# Design review: a nanobody against a Mobiluncus heavy metal-associated domain

## The starting interface

The starting design was a 120-residue nanobody (VHH) directed at a heavy metal-associated domain protein from Mobiluncus. All structures and binding effects described here were computed, and none was measured.

Target sequence, possibly one domain of the full protein: MARVTLKLWGLTCDKCVQHVTEDLSELEGVDSVEITRGEDKSGTAVVTGAAIPADEVLIETVKGAGDYTVEAIERQ

Starting binder: QWQLVESGGGLVQAGGSLRLSCTASGFTLSENNNAWYRQTAGNEREWVAFILDDGRTYYAKSVKGRFTISRDNAKNTVYLQMNSLKPEDTAVYYCATLEYTPTFPYIAHWGQGTPVTVSS

A model of the two together, with the target as the first chain:
Amino acid sequence: MARVTLKLWGLTCDKCVQHVTEDLSELEGVDSVEITRGEDKSGTAVVTGAAIPADEVLIETVKGAGDYTVEAIERQ
Amino acid sequence: QWQLVESGGGLVQAGGSLRLSCTASGFTLSENNNAWYRQTAGNEREWVAFILDDGRTYYAKSVKGRFTISRDNAKNTVYLQMNSLKPEDTAVYYCATLEYTPTFPYIAHWGQGTPVTVSS
Repeated sequence: MARVTLKLWGLTCDKCVQHVTEDLSELEGVDSVEITRGEDKSGTAVVTGAAIPADEVLIETVKGAGDYTVEAIERQ
Repeated sequence: QWQLVESGGGLVQAGGSLRLSCTASGFTLSENNNAWYRQTAGNEREWVAFILDDGRTYYAKSVKGRFTISRDNAKNTVYLQMNSLKPEDTAVYYCATLEYTPTFPYIAHWGQGTPVTVSS
């Protein structure tokens, strides 16, 4: 089971977290997504799955959920 | 050395279909992640679909269920089948090959684009 951590920007409310969580969770190869809001508009998504897709899929999925961006990606 | 050439664009009525093709030379498409993007005037390029080197596909919400990305390895070609077209799908469509690098962001290699116009 693999893990990827995304540093997110643009999270202004709990509904923002819900939208990003839903979109990332629907991706083939992703088993779970947990998002914790940080200070200001920041947040951290922990994505876990058997076959997590490539970085560009994660980046574009986050951007497609709303006015959000991926600031950094760390793969374990 | 890498070259991507798109074809299949044109004018089509709303509700119609088009199939875009993107043929690669100088490299093997199936060893890379491939994508279609599109761009409307005055806007940034917007991703449409990915096909990964392992064959998995992913779609933007606005096209899911209407567009299908596929690859023919024997012809070294990626396709975008576009059904139920809407005027909002009007754009220049670009084929891209995504190359992994140890840095962030990723390097993408683009074709020249093929224009699609969907009229009402």

Numbering runs sequentially along each chain and follows no antibody scheme.

The binder sat across the target helix that carries Glu56, Val57 and Glu60. Its CDR2 residue Phe50 lay against all three, and Asn33 of CDR1 hydrogen-bonded to target Glu56. Framework residues Tyr37 and Trp47 met target Glu60, the tyrosine through a hydrogen bond, while binder Lys61 formed a salt bridge with target Asp23.

CDR2 also reached the neighboring target loops. Binder Tyr58 rested on target Leu27, Glu28, Pro53 and Val57 and hydrogen-bonded to the Glu28 backbone. Binder Arg56 lay along target Glu28 and Ala51, with a hydrogen bond to the Ala51 backbone. From CDR3, Leu98 touched target Glu56, and Phe104 leaned on target Ile59 and Ile73.

Each step made two substitutions in the working design, meaning the best binder up to that point, and was judged against it.

## CDR2 and CDR3 around the target helix

In step 1, changing Tyr58 to Ser and Phe104 to Asn was predicted to strongly disfavor binding. The variant could not be placed reliably on the target. Both rings had covered largely nonpolar surface, which small polar side chains would probably cover poorly, though the two effects could not be separated.

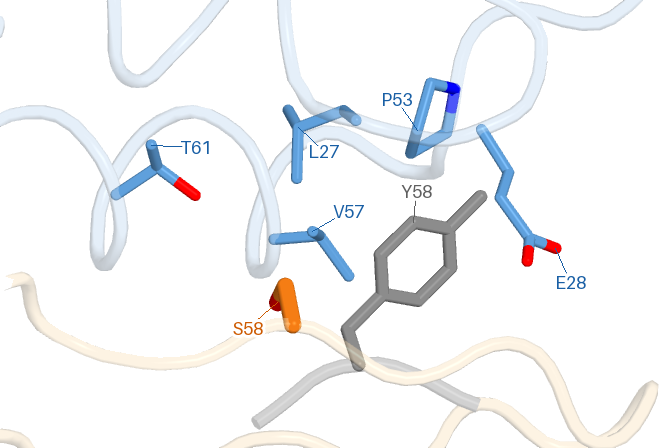
Tyr58 to Ser beside target Leu27, Glu28, Pro53 and Val57, with the old side chain gray, the new one orange and target residues blue. Here and below, any dashes link polar atoms that lie close in one sampled model; a bond that most other predictions lack is treated as absent in the text.

The step 2 variant, Leu52 to Ser with Tyr100 to Arg, was a weaker predicted binder than the working design. Leu52 had grazed target Pro53, Ala54 and Val57, whereas serine held no lasting contact. Arg100 only brushed target Glu56, which binder Tyr106 now also met. Contacts from Phe50 to target Glu60 and from Arg56 to target Glu28 disappeared, suggesting that CDR2 sat less snugly.

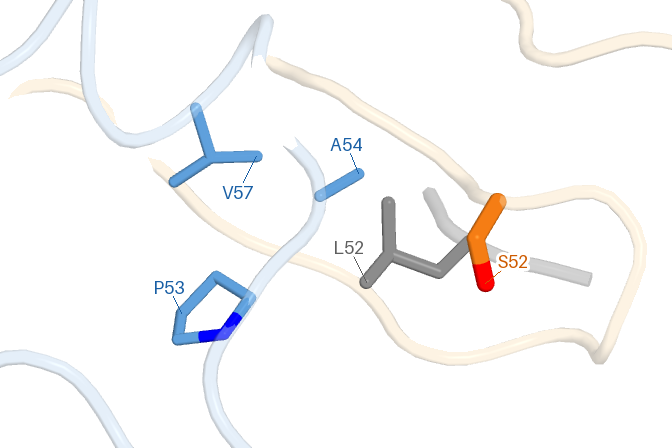
Leu52 to Ser near target Pro53, Ala54 and Val57.

Step 3 paired Leu52 to Ser with Tyr106 to Leu, which likely disfavored complex formation by a wide margin. No dependable pose emerged. Tyr106 had made no stable target contact, so the contacts did not explain why this pair fared worse than the previous one.

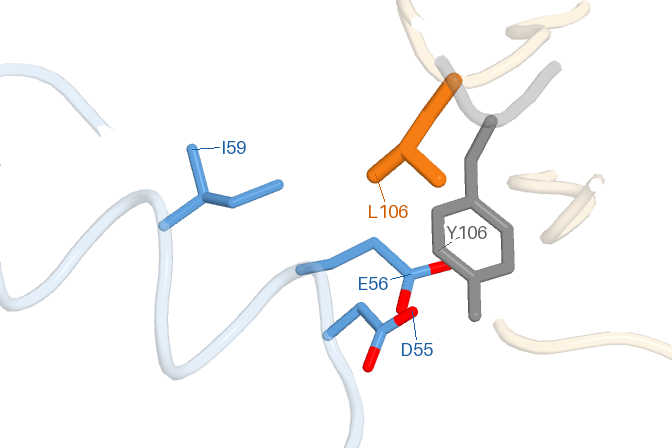
Tyr106 to Leu with target Asp55, Glu56 and Ile59.

When step 4 introduced Arg56 to Gly and Phe104 to Tyr, binding was predicted to weaken sharply. The binder's placement became uncertain. Glycine has no side chain to reach the target's Ala51 backbone, and tyrosine adds a polar hydroxyl to a ring that had faced two isoleucines. Either could have contributed. The starting sequence remained the working design.

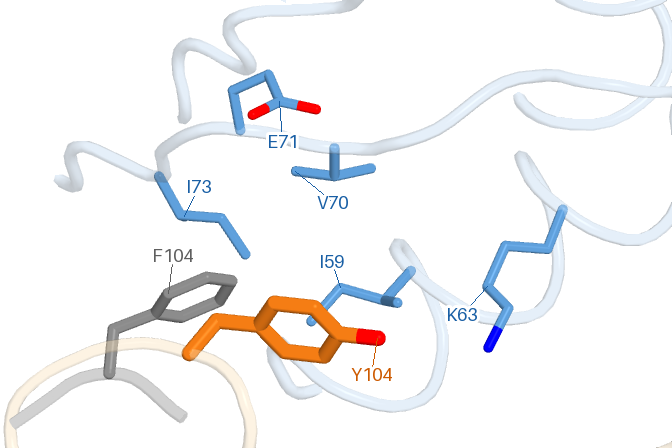
Phe104 to Tyr among target Ile59, Val70, Glu71 and Ile73.

## CDR3 and CDR1 near target Glu56

After Leu98 to Tyr and Thr103 to Gly in step 5, the binder was expected to bind tighter. Tyr98 lay against target Glu56 as leucine had, and Gly103 skimmed target Asp55, where threonine had made no steady contact. Binder Pro105 now rested on target Asp55, Glu56 and Ile59, and Phe104 on target Ile59, Val70, Glu71 and Ala72. A broader side chain at 98, a more flexible backbone at 103, or both may have helped CDR3 settle. Both substitutions were carried forward.

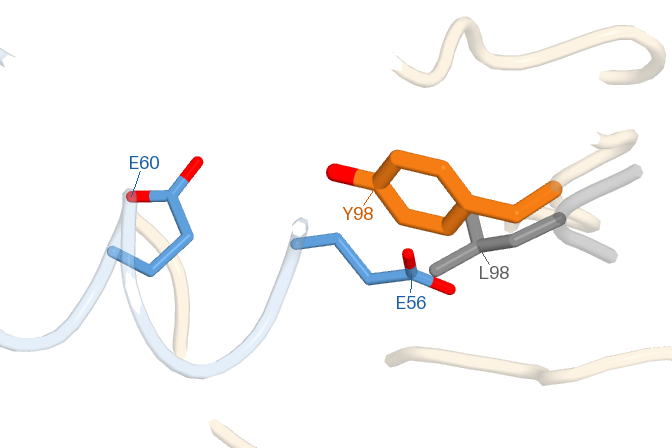
Leu98 to Tyr beside target Glu56 and Glu60.

Carrying Tyr98 back to Leu and Pro105 to Ser, the step 6 binder was predicted to be weaker than the new working design. Leu98 still touched target Glu56, and binder Tyr106 gained a contact there, but serine lost proline's hold on the helix. Proline's rigid ring may have supplied both surface and loop shape, although the reversion could also account for the decline.

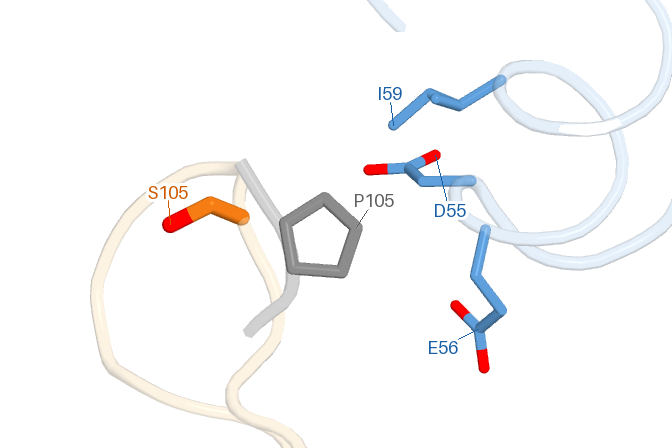
Pro105 to Ser next to target Asp55, Glu56 and Ile59.

In step 7, Tyr98 to Thr and Tyr100 to Phe within CDR3 were computed to disfavor binding. Thr98 stayed against target Glu56 and added a hydrogen bond to it, while Phe100 made a glancing contact with target Asp55. An exposed hydrogen bond competes with water, so it may have been worth too little to offset the other changes.

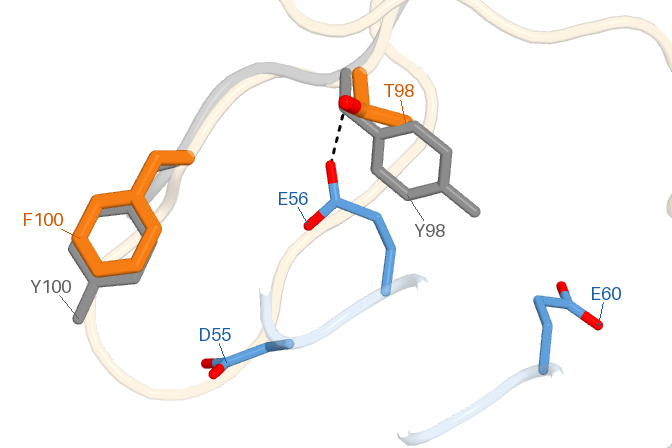
Tyr98 to Thr and Tyr100 to Phe with target Asp55, Glu56 and Glu60.

The step 8 variant, Asn33 to Ser with Phe104 to Tyr, was a far weaker binder in the predictions. Ser33 kept the hydrogen bond to target Glu56, and binder Tyr100 gained another. Tyr104 lay on target Ile59 and Ile73 and hydrogen-bonded to the Val70 backbone, leaving Glu71 and Ala72. Binder Arg56 also lost contact with target Glu28. These modest shifts did not readily explain so large a drop.

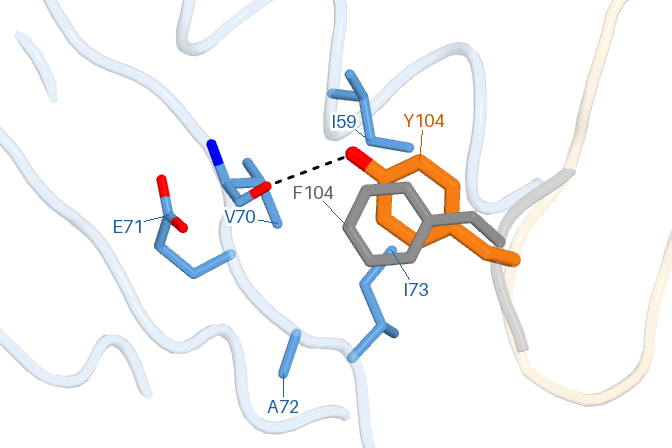
Phe104 to Tyr beside target Ile59 and the strand from Val70 to Ile73.

## The target's loops and strand

Step 9 combined Leu52 to Asn with Tyr58 to His, which was predicted to heavily disfavor complex formation. No trustworthy bound arrangement was found. Both original side chains had touched target Pro53, and their more polar replacements were presumably poorer partners for that nonpolar patch.

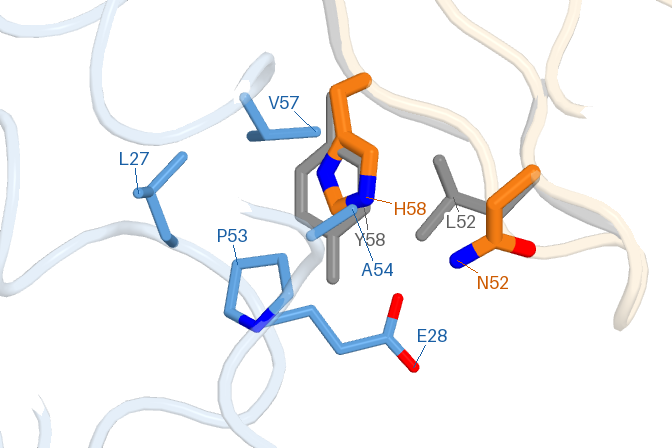
Tyr58 to His and Leu52 to Asn, laid onto the earlier design's pose, near target Leu27, Glu28, Pro53 and Val57.

When step 10 introduced Arg56 to Lys and Tyr58 to His, modelled binding weakened greatly. The pose was again unresolved. Lysine keeps the charge but lacks arginine's flat, multi-donor guanidinium group, and histidine offers less nonpolar surface than tyrosine. Histidine was common to steps 9 and 10 but was never tested alone.

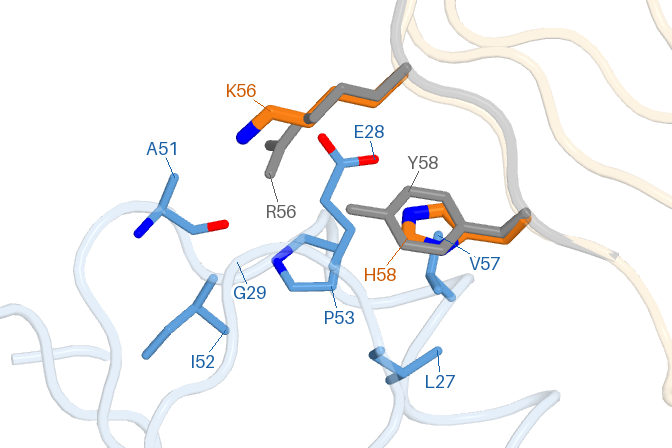
Tyr58 to His and Arg56 to Lys, laid onto the earlier design's pose, with target Leu27, Glu28, Ala51 and Pro53.

After Asn33 to Gly and Phe104 to His in step 11, the binder was expected to bind much more loosely. Its position was too uncertain to assign contacts. Glycine removed the side chain that had bonded to target Glu56, and histidine was plausibly too polar for target Ile59, Val70 and Ala72.

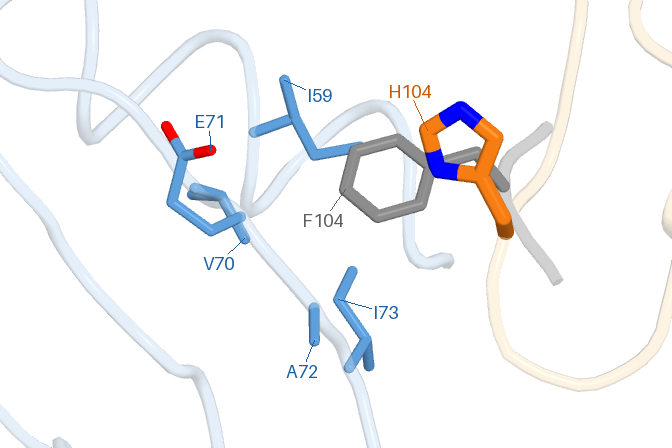
Phe104 to His with target Ile59, Val70, Glu71 and Ala72.

Carrying Phe104 to Tyr and Pro105 to Lys, the step 12 binder was predicted to be far weaker than the working design. Neither new residue kept a steady target contact, and binder Lys61 no longer lay against target Asp23. New hydrogen bonds, from Arg56 to the target's Glu28 backbone and from Tyr100 to target Glu56, apparently could not replace the packing lost around target Ile59.

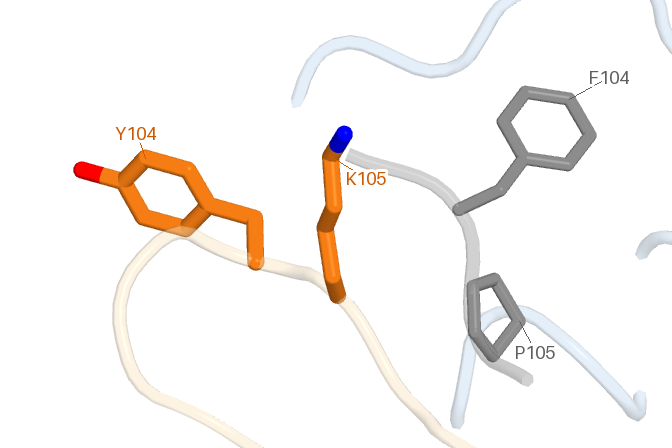
Phe104 to Tyr and Pro105 to Lys, with the old binder laid onto the new pose and no target residue near enough to draw.

In step 13, Arg56 to Asn and Tyr58 to Thr within CDR2 were computed to strongly disfavor binding. No convincing complex was obtained. The shorter side chains probably could not span the target loops around Glu28 and Ala51. The step 5 variant remained the working design.

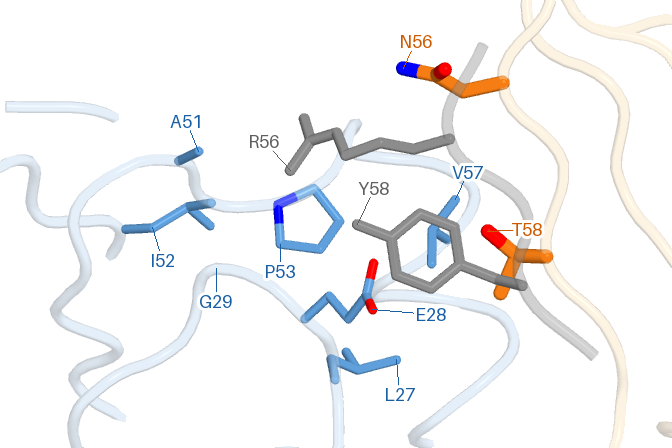
Tyr58 to Thr and Arg56 to Asn near target Leu27, Glu28, Ala51 and Pro53.

## CDR2 near target Val57, and CDR3 positions 98 and 100

The step 14 variant, Phe50 to Ile with Tyr58 to Phe, was a stronger predicted binder than the working design. Ile50 kept target Glu56 and Val57 but no longer reached Glu60. Phe58 retained all of tyrosine's packing without its backbone hydrogen bond, and binder Arg56 slipped off target Glu28. Since contacts were only lost, they did not explain the gain, though isoleucine may have fitted the helix more comfortably. Both substitutions were carried forward.

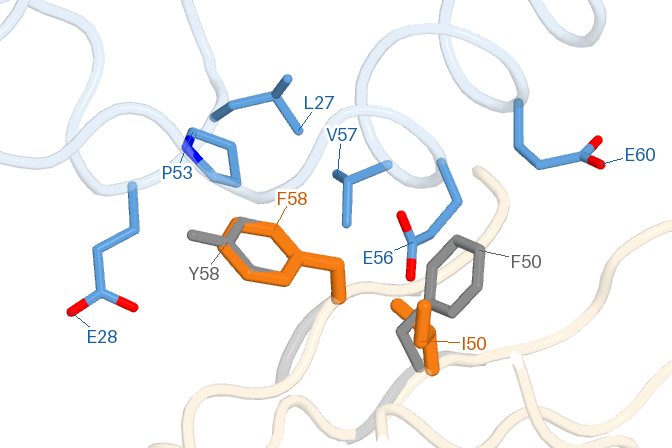
Tyr58 to Phe and Phe50 to Ile with target Leu27, Glu28, Pro53, Glu56, Val57 and Glu60.

Step 15 paired Arg56 to Leu with Tyr98 to His, which was predicted to severely disfavor complex formation. The binding geometry could not be established. Leucine cannot reproduce arginine's hydrogen bond to target Ala51 or its charge, and histidine offers target Glu56 a smaller ring. Either loss may have mattered.

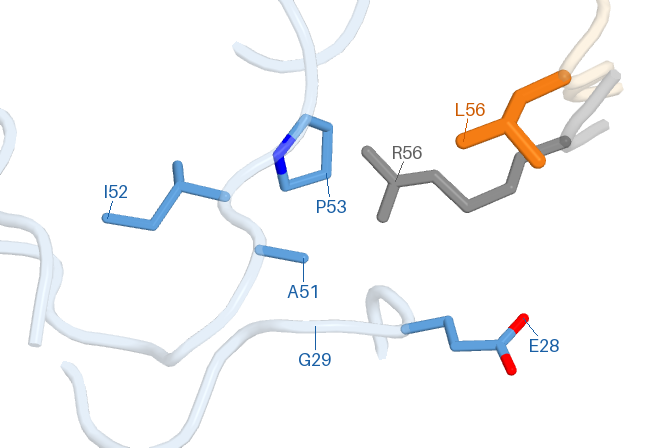
Arg56 to Leu beside target Glu28, Gly29, Ala51 and Pro53.

When step 16 changed Phe58 back to Tyr and Tyr100 to Lys, binding was predicted to improve. Tyr58 kept the ring's contacts and restored the hydrogen bond to the target's Glu28 backbone. Lys100, like the tyrosine before it, had no persistent contact, though its charge may have complemented target Asp55 and Glu56 from a distance. Neither effect was isolated, and both substitutions were kept.

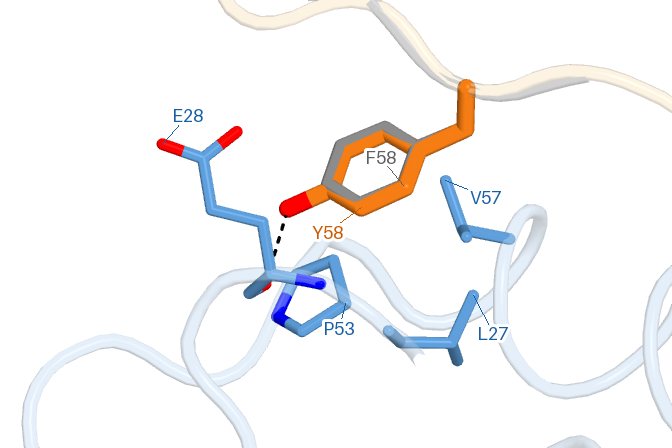
Phe58 to Tyr against target Leu27, Glu28, Pro53 and Val57.

## The whole interface

The step 16 variant ranked best overall, with a confidently modelled interface and far better predicted binding than the start. Its net substitutions were Phe50 to Ile, Leu98 to Tyr, Tyr100 to Lys and Thr103 to Gly.

Final binder: QWQLVESGGGLVQAGGSLRLSCTASGFTLSENNNAWYRQTAGNEREWVAIILDDGRTYYAKSVKGRFTISRDNAKNTVYLQMNSLKPEDTAVYYCATYEKTPGFPYIAHWGQGTPVTVSS

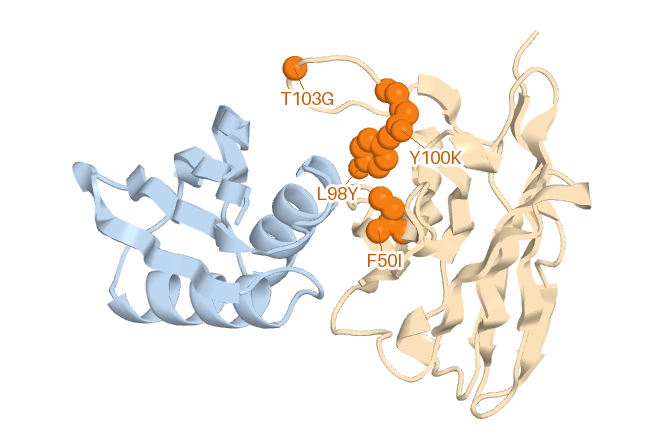
The final complex, with the target pale blue, the binder pale orange and side chains that differ from the start as orange spheres.

Because substitutions came in pairs, preferences at single positions are inferences. Against the target loops, the predictions favored Arg56 and a six-membered aromatic ring at binder position 58, either Tyr or Phe, with nonpolar Ile50 and Leu52 alongside. In CDR3 they favored Tyr98 against target Glu56, together with Gly103, and Phe104 and Pro105 around target Ile59. Lys100 was compatible with this acidic face. Binder Asn33, Tyr37 and Lys61 supplied polar partners for the target's carboxylates, and Trp47 covered target Glu60, although the framework residues were never varied.

The predictions disfavored every pair that replaced Arg56, Phe104 or Pro105, made position 52 polar, or put Ser, Thr or His at 58. They favored keeping the nonpolar packing around target Pro53, Val57 and Ile59 over trading it for extra hydrogen bonds.